# Substitutions in a minibinder against conjugal transfer protein TraD

The target is conjugal transfer protein TraD from Methylobacteriaceae, possibly a single domain of it: MSKRSEERSQDAHRKIKLGGLIVKAELADIPTNVLLGLLVEGRERIRDPGEFERLARLGDREFKT

The starting design is a 92-residue minibinder: SGDSAADYEPATEETKEKVYELEDKFLEKLQRVLAKAEGSKELRDKANQVYLKLGTKMHRAEQRGLITSAALVKKLIKELDAVEAEADAANQ

Predicted complex (target, then binder):
Amino acid sequence: MSKRSEERSQDAHRKIKLGGLIVKAELADIPTNVLLGLLVEGRERIRDPGEFERLARLGDREFKT
Amino acid sequence: SGDSAADYEPATEETKEKVYELEDKFLEKLQRVLAKAEGSKELRDKANQVYLKLGTKMHRAEQRGLITSAALVKKLIKELDAVEAEADAANQ
């Protein structure tokens, strides 16, 4: 596999993982500027270790559904 | 539940290389199918359900120190082929 092909394949793997989270959260059809805003707010919230842990538990529950 | 041992493989350099190539093909097809289904919520939902199946299996594989199998990814590519055929027929 060429270097460019390897980089593309690894990039696709990462995109599938991240995009799958968006589909799981039922956010695939909202405007992209709103989605980015949600993610930016989330980035600020997880600076607090308590929020980080709370969101991790929330995510774990969602993966079970 | 659809969780079979056949859906997973040990995560080696060799299995990762093979599976990642198939995932690249999956993503290319998914993007094409979603573009073709732009005017149909039903078809977009069908394509995103296939996507969700793969994402769920990838998450479970990661928790178990495994990866999704080549057979699973090939199966899901075929599921996208079916959605693509529906989209092609609808678009004429």
């Amino acid at each position: 596999m060429s270097k460019r092909s390897e980089e593309r394949s690894q990039d696709a793997h990462r995109k599938i993982k991240l995009g799958g989270l968006i589909v799981k959260a039922e956010l695939a059809d909202i405007p992209t500027n709103v989605l980015l805003g949600l993610l930016v707010e989330g980035r600020e919230r997880i600076r607090d270790p308590g929020e980080f842990e709370r969101l991790a538990r929330l995510g774990d529950r969602e993966f079970k559904t | 539940s659809g969780d079979s041992a056949a859906d997973y493989e040990p995560a080696t350099e060799e299995t990762k290389e093979k599976v990642y190539e198939l995932e690249d093909k999956f993503l290319e097809k998914l993007q094409r199918v979603l573009a073709k289904a732009e005017g149909s919520k039903e078809l977009r939902d069908k394509a995103n359900q296939v996507y969700l199946k793969l994402g769920t299996k990838m998450h479970r594989a990661e928790q178990r120190g495994l990866i999704t199998s080549a057979a699973l990814v090939k199966k899901l590519i075929k599921e996208l082929d079916a959605v693509e055929a529906e989209a092609d027929a609808a678009n004429q």

The site is mostly helical. Target His13 and Ile16 lie near its middle, followed by Gly19, Gly20 and Val23, and the basic residues Arg8, Lys15, Lys17 and Lys24 are spread along it. Target Met1 and Asp29, both in loops, and Phe63 also take part. The binder's first helix covers the stretch from target Met1 to Ile16, and its second covers the site from target His13 onward. All structures and binding effects described here come from computation, and none has been measured.

1. For this binder, Thr56 to Asp in the second helix is predicted to help binding. The threonine has no stable contact with the target, whereas the aspartate forms a salt bridge with target Lys24. A close approach between two negative charges, binder Asp45 and target Asp29, also disappears. Better charge matching is the likely benefit, and Asp56 is carried forward.

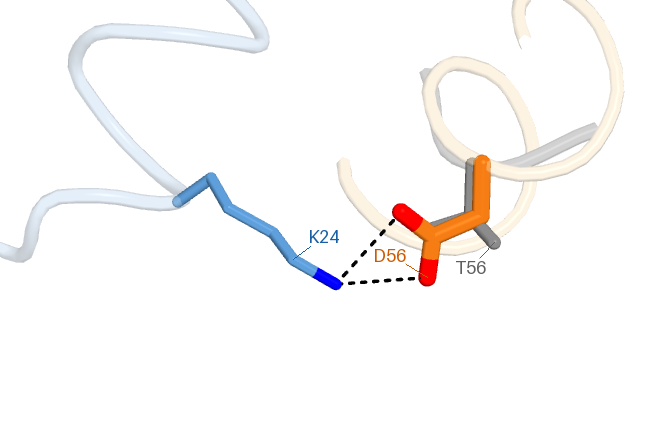
Binder Thr56 to Asp beside target Lys24, with the old side chain in gray, the new one in orange and the target residue in blue. Only one of the repeated predictions is pictured each time, with dashes for its possible hydrogen bonds; the discussion ignores those that don't recur across predictions.

2. The Glu23 to Tyr variant is predicted to bind far less tightly than the best design so far. From the first helix, Glu23 hydrogen-bonds to target His13 and rests against both His13 and Ile16. With tyrosine, the complex cannot be modelled reliably, so the new contacts are unknown. The large ring may be a poor replacement for a flexible acid, and Glu23 stays.

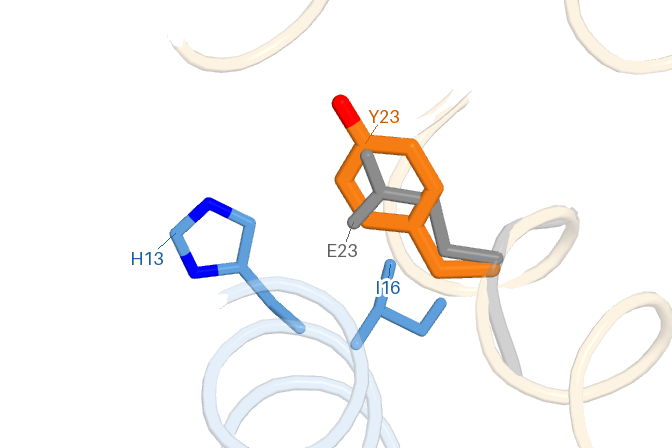
Binder Glu23 to Tyr, with target His13 and Ile16.

3. After His59 to Leu, computed binding is far worse than that of the best design so far. His59, in the second helix, lies against target Phe63, while the leucine variant has no dependable placement on the target. A flat, partly polar ring may suit this spot better than a branched aliphatic group. His59 is retained.

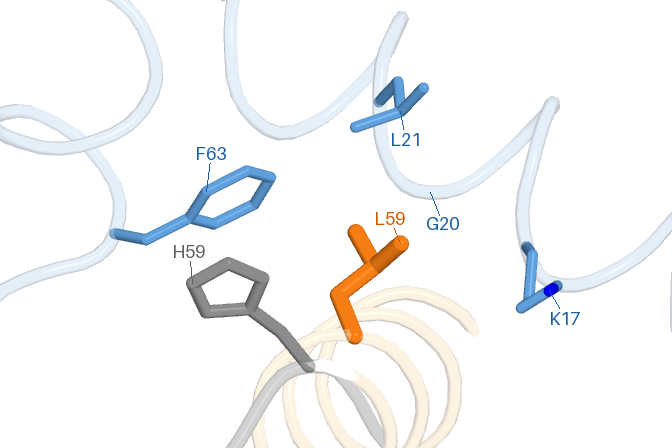
Binder His59 to Leu, with target Lys17, Gly20, Leu21 and Phe63.

4. Leu52 to Ala: predicted binding deteriorates versus the best design so far. Leu52 reaches from the second helix to target Val23 and Lys24, but alanine only grazes Val23. Binder Tyr51 also loses a hydrogen bond to the backbone of target Ile16, and binder Asp45 again sits close to target Asp29. The longer side chain probably helps seat this part of the helix, and Leu52 stays.

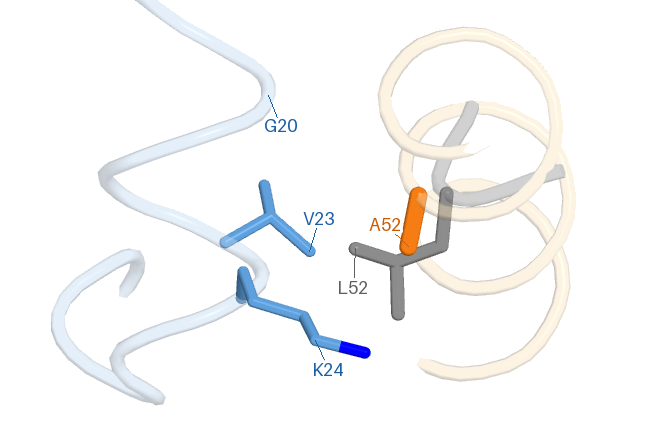
Binder Leu52 to Ala, with target Gly20, Val23 and Lys24.

5. Built into the best design so far, Glu28 to Tyr is expected to leave binding about the same. Glu28, in the first helix, only brushes target Arg8, and the tyrosine finds no lasting partner. The position appears too peripheral to matter much, and the substitution is not kept.

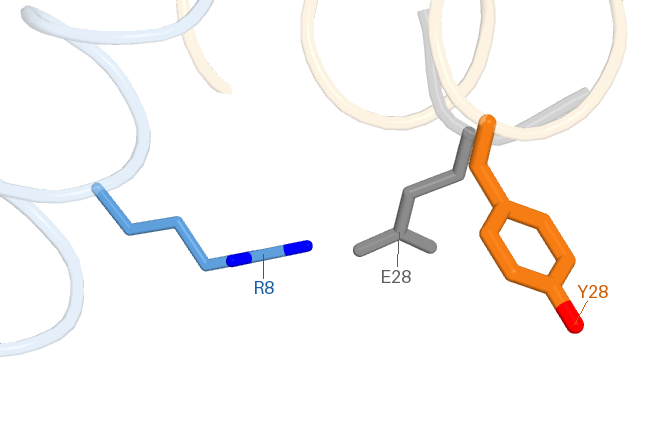
Binder Glu28 to Tyr, with target Arg8.

6. Glu23 to Val is predicted to hinder binding severely. No trustworthy bound arrangement emerges for this variant. Valine is short, and its side chain cannot make glutamate's hydrogen bond to target His13. Since a small replacement fares poorly too, bulk alone seems not to be the problem at this position. Glu23 is retained.

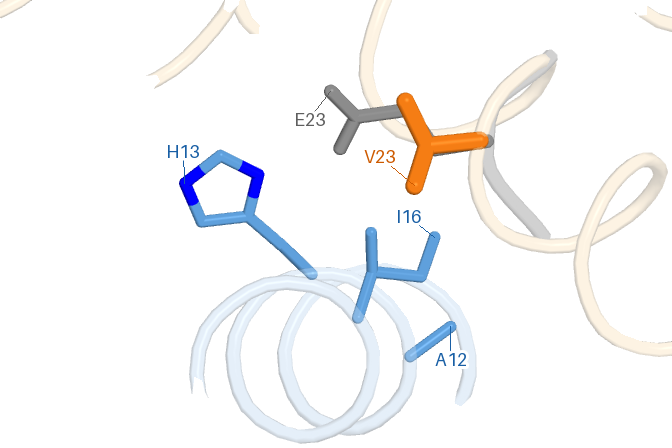
Binder Glu23 to Val, laid onto the earlier design's pose, with target Ala12, His13 and Ile16.

7. The Asp56 to Trp variant is modelled as binding far less tightly than the best design so far. Tryptophan has no charge to sustain the salt bridge with target Lys24, and how the variant sits on the target is uncertain. The missing charge is a plausible cost, perhaps compounded by the size of the ring. Asp56 stays.

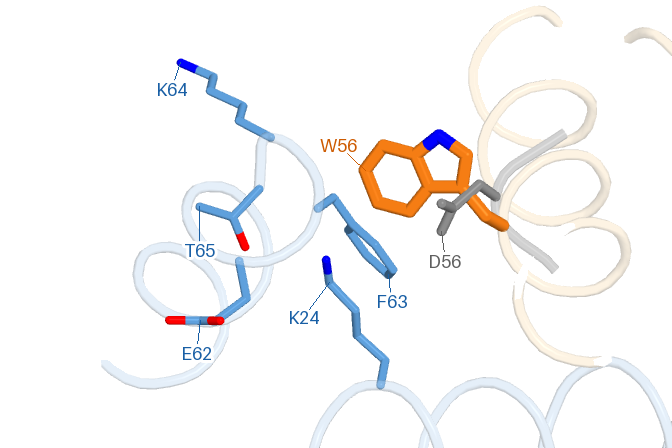
Binder Asp56 to Trp, with target Lys24, Glu62, Phe63, Lys64 and Thr65.

8. After Asp56 to Ile, predicted binding is worse than that of the best design so far. Isoleucine likewise cannot form an ion pair with target Lys24, and the modelled complex is too uncertain to show what it does instead. The loss is smaller than with tryptophan, but it again suggests that the charge matters. Asp56 is kept.

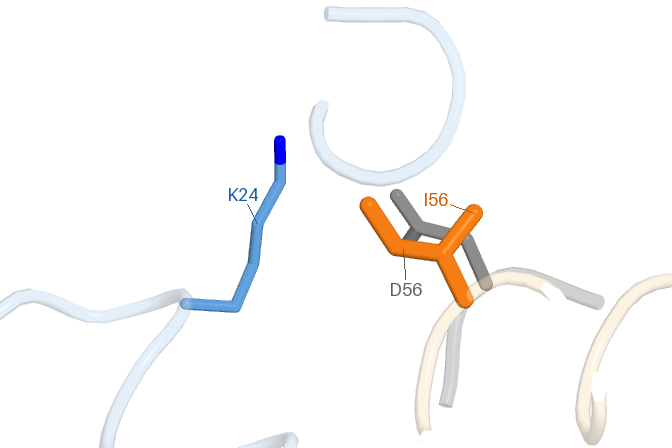
Binder Asp56 to Ile, with target Lys24.

9. Asp24 to Glu: computed binding improves over the best design so far. Asp24, in the first helix, touches target Arg8 and Ala12. Glutamate keeps both contacts and adds a salt bridge with Arg8 and a hydrogen bond to target Ser9. The charge is unchanged, so the gain probably comes from reach, with one extra methylene bringing the carboxylate to its partners. Glu24 is carried forward alongside Asp56.

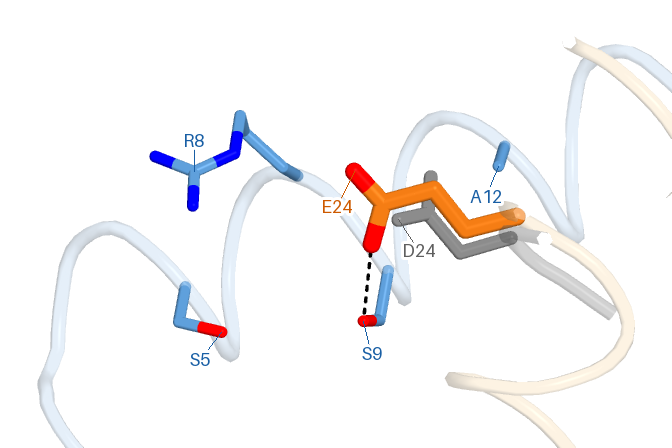
Binder Asp24 to Glu, with target Ser5, Arg8, Ser9 and Ala12.

10. Introduced into the best design so far, Glu21 to Met is predicted to preserve binding. Either side chain extends from the first helix to lie against target Met1. That loop contact seems indifferent to whether its partner is charged or nonpolar, and Glu21 remains.

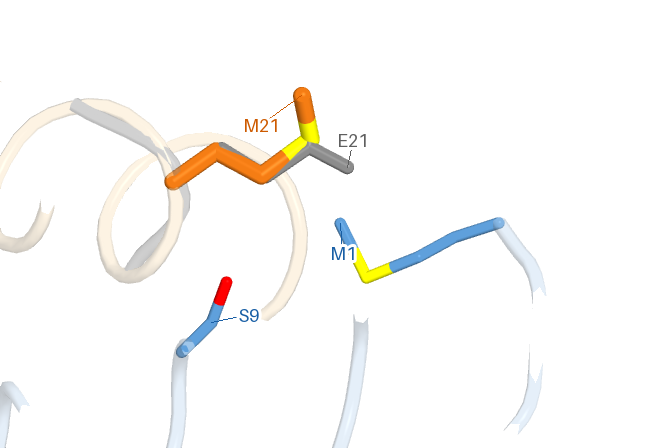
Binder Glu21 to Met, with target Met1 and Ser9.

11. For this binder, Glu23 to Leu is expected to hinder binding greatly. As with tyrosine and valine, the variant cannot be placed with confidence. Leucine favors helices and is near glutamate in size, so this step points toward polar chemistry. The hydrogen bond from the carboxylate to target His13 is probably what all three replacements fail to reproduce. Glu23 stays.

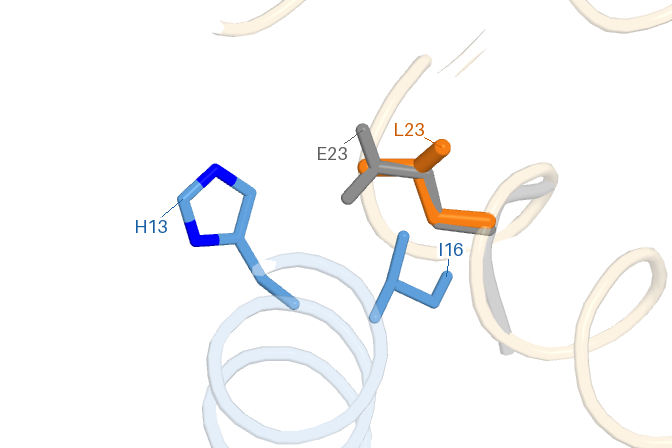
Binder Glu23 to Leu, with target His13 and Ile16.

12. The His59 to Ile variant is predicted to bind less tightly than the best design so far. Isoleucine still meets target Phe63, as histidine does, so the contacts do not explain the drop. Together with the leucine result, it suggests that a nonpolar side chain is not enough here. His59 is kept.

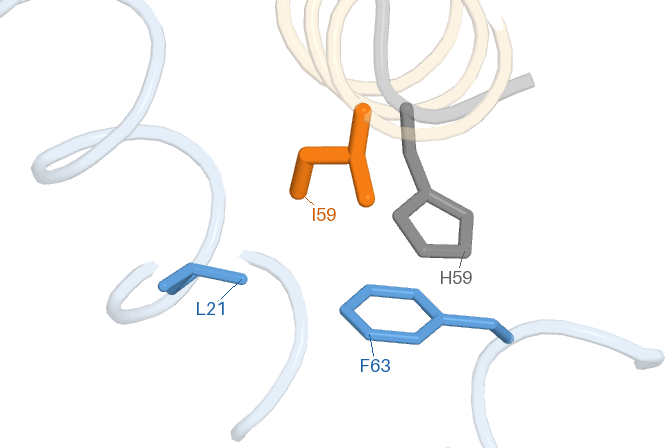
Binder His59 to Ile, with target Leu21 and Phe63.

13. After Asp56 to Leu, modelled binding is worse than that of the best design so far. The salt bridge with target Lys24 gives way to a glancing contact with target Phe63. Threonine, tryptophan, isoleucine and leucine all rank below aspartate, consistent with a preference for negative charge beside the lysine. Asp56 remains.

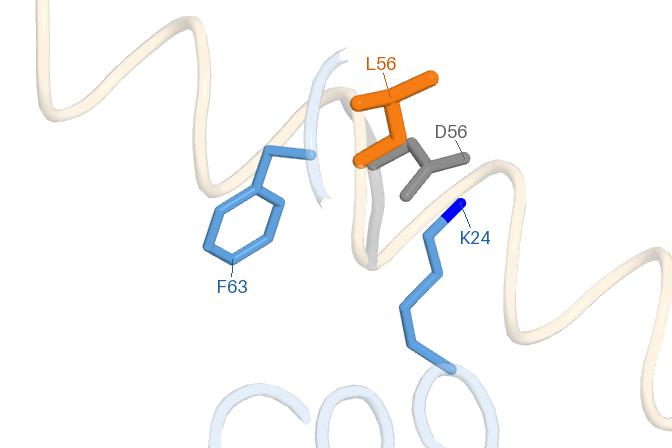
Binder Asp56 to Leu, with target Lys24 and Phe63.

14. Met58 to Trp: predicted binding deteriorates versus the best design so far. Both side chains, on the second helix, contact target His13, Ile16 and Lys17, but the first helix's contacts change. Binder Glu23 loses its packing against target Ile16, binder Glu24 against target Arg8, and binder Leu27 against target Ala12. Binder Glu13 also comes near the like-charged target Glu6. The rigid ring may push the first helix out of position, and Met58 is retained.

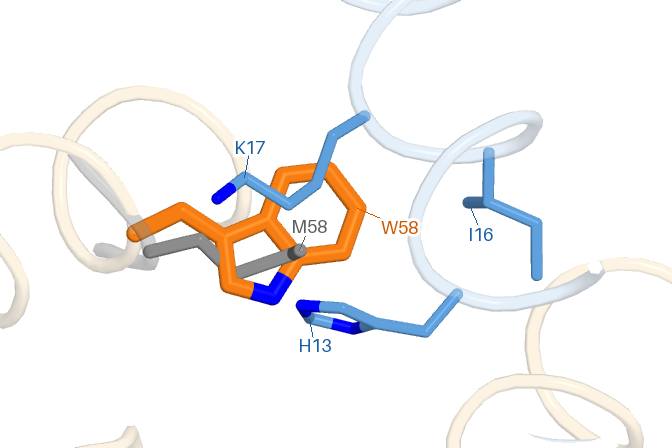
Binder Met58 to Trp, with target His13, Ile16 and Lys17.

15. Built into the best design so far, Tyr51 to Leu is predicted to tighten binding. Tyr51, in the second helix, covers target Ile16, Gly19, Gly20 and Val23 and hydrogen-bonds to the target backbone at Lys15, Ile16 and Gly20. Leucine keeps only the packing against Ile16 and the two glycines. However, binder Phe26 now reaches target Ile16, and binder Lys41 forms a salt bridge with target Asp29. Glycines let a neighboring helix approach closely, so the smaller side chain may allow a fit that outweighs the lost hydrogen bonds. Leu51 is carried forward.

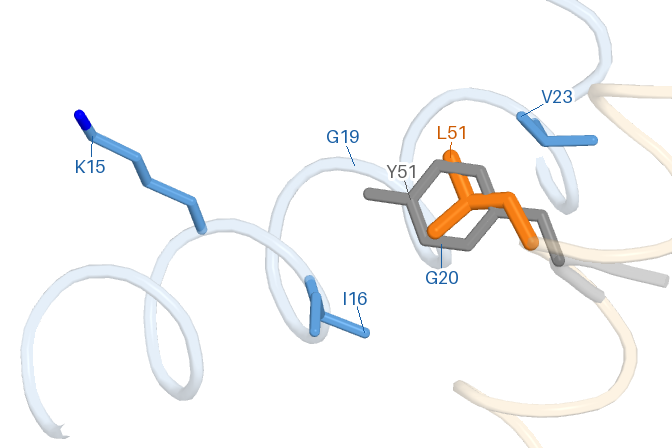
Binder Tyr51 to Leu, with target Lys15, Ile16, Gly19, Gly20 and Val23.

16. Glu17 to Tyr is computed to be neutral for binding. This first-helix position touches target Met1 before and after the substitution. As at binder position 21, changing that residue's partner has little apparent effect, and Glu17 stays.

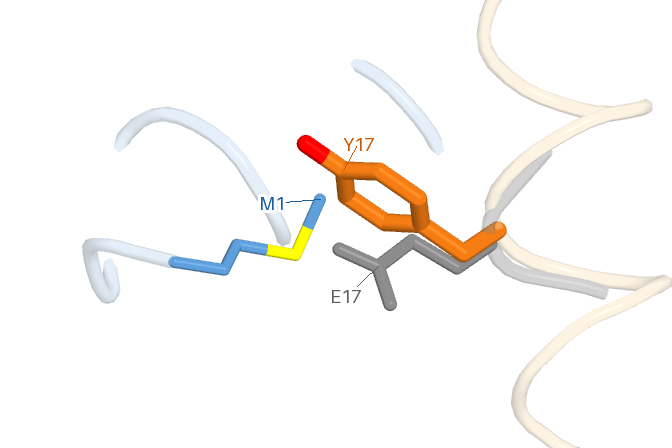
Binder Glu17 to Tyr, with target Met1.

The best design overall combines Asp24 to Glu, Tyr51 to Leu and Thr56 to Asp. Its predicted binding is far better than that of the starting design, and its interface is modelled with confidence.

Its sequence is: SGDSAADYEPATEETKEKVYELEEKFLEKLQRVLAKAEGSKELRDKANQVLLKLGDKMHRAEQRGLITSAALVKKLIKELDAVEAEADAANQ

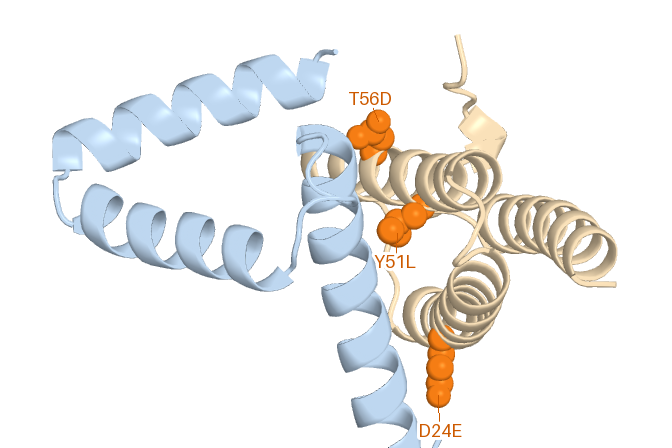
The whole final complex, with the target in pale blue, the binder in pale orange and the side chains that differ from the start as orange spheres.

Against this target, the predictions favor a nonpolar center of moderately sized side chains. Binder Phe26, Leu27, Leu51, Leu54 and Met58 gather around target Ile16, with Leu51 also covering the target's glycine pair and Leu52 reaching target Val23 and Lys24. Of these, only positions 51, 52 and 58 are tested by substitution.

Around that center, they favor acids that reach specific partners: binder Glu23 for target His13, Glu24 for target Arg8 and Ser9, and Asp56 for target Lys24. Histidine is the best residue tried at binder position 59, next to target Phe63. The salt bridges from binder Lys41 to target Asp29 and from binder Glu62 to target Lys17 are modelled but not tested separately.

The predictions argue against uncharged replacements at binder positions 23 and 56, large aromatics at 51 and 58, alanine at 52, and leucine or isoleucine at 59. The substitutions tried at 17, 21 and 28 make little predicted difference.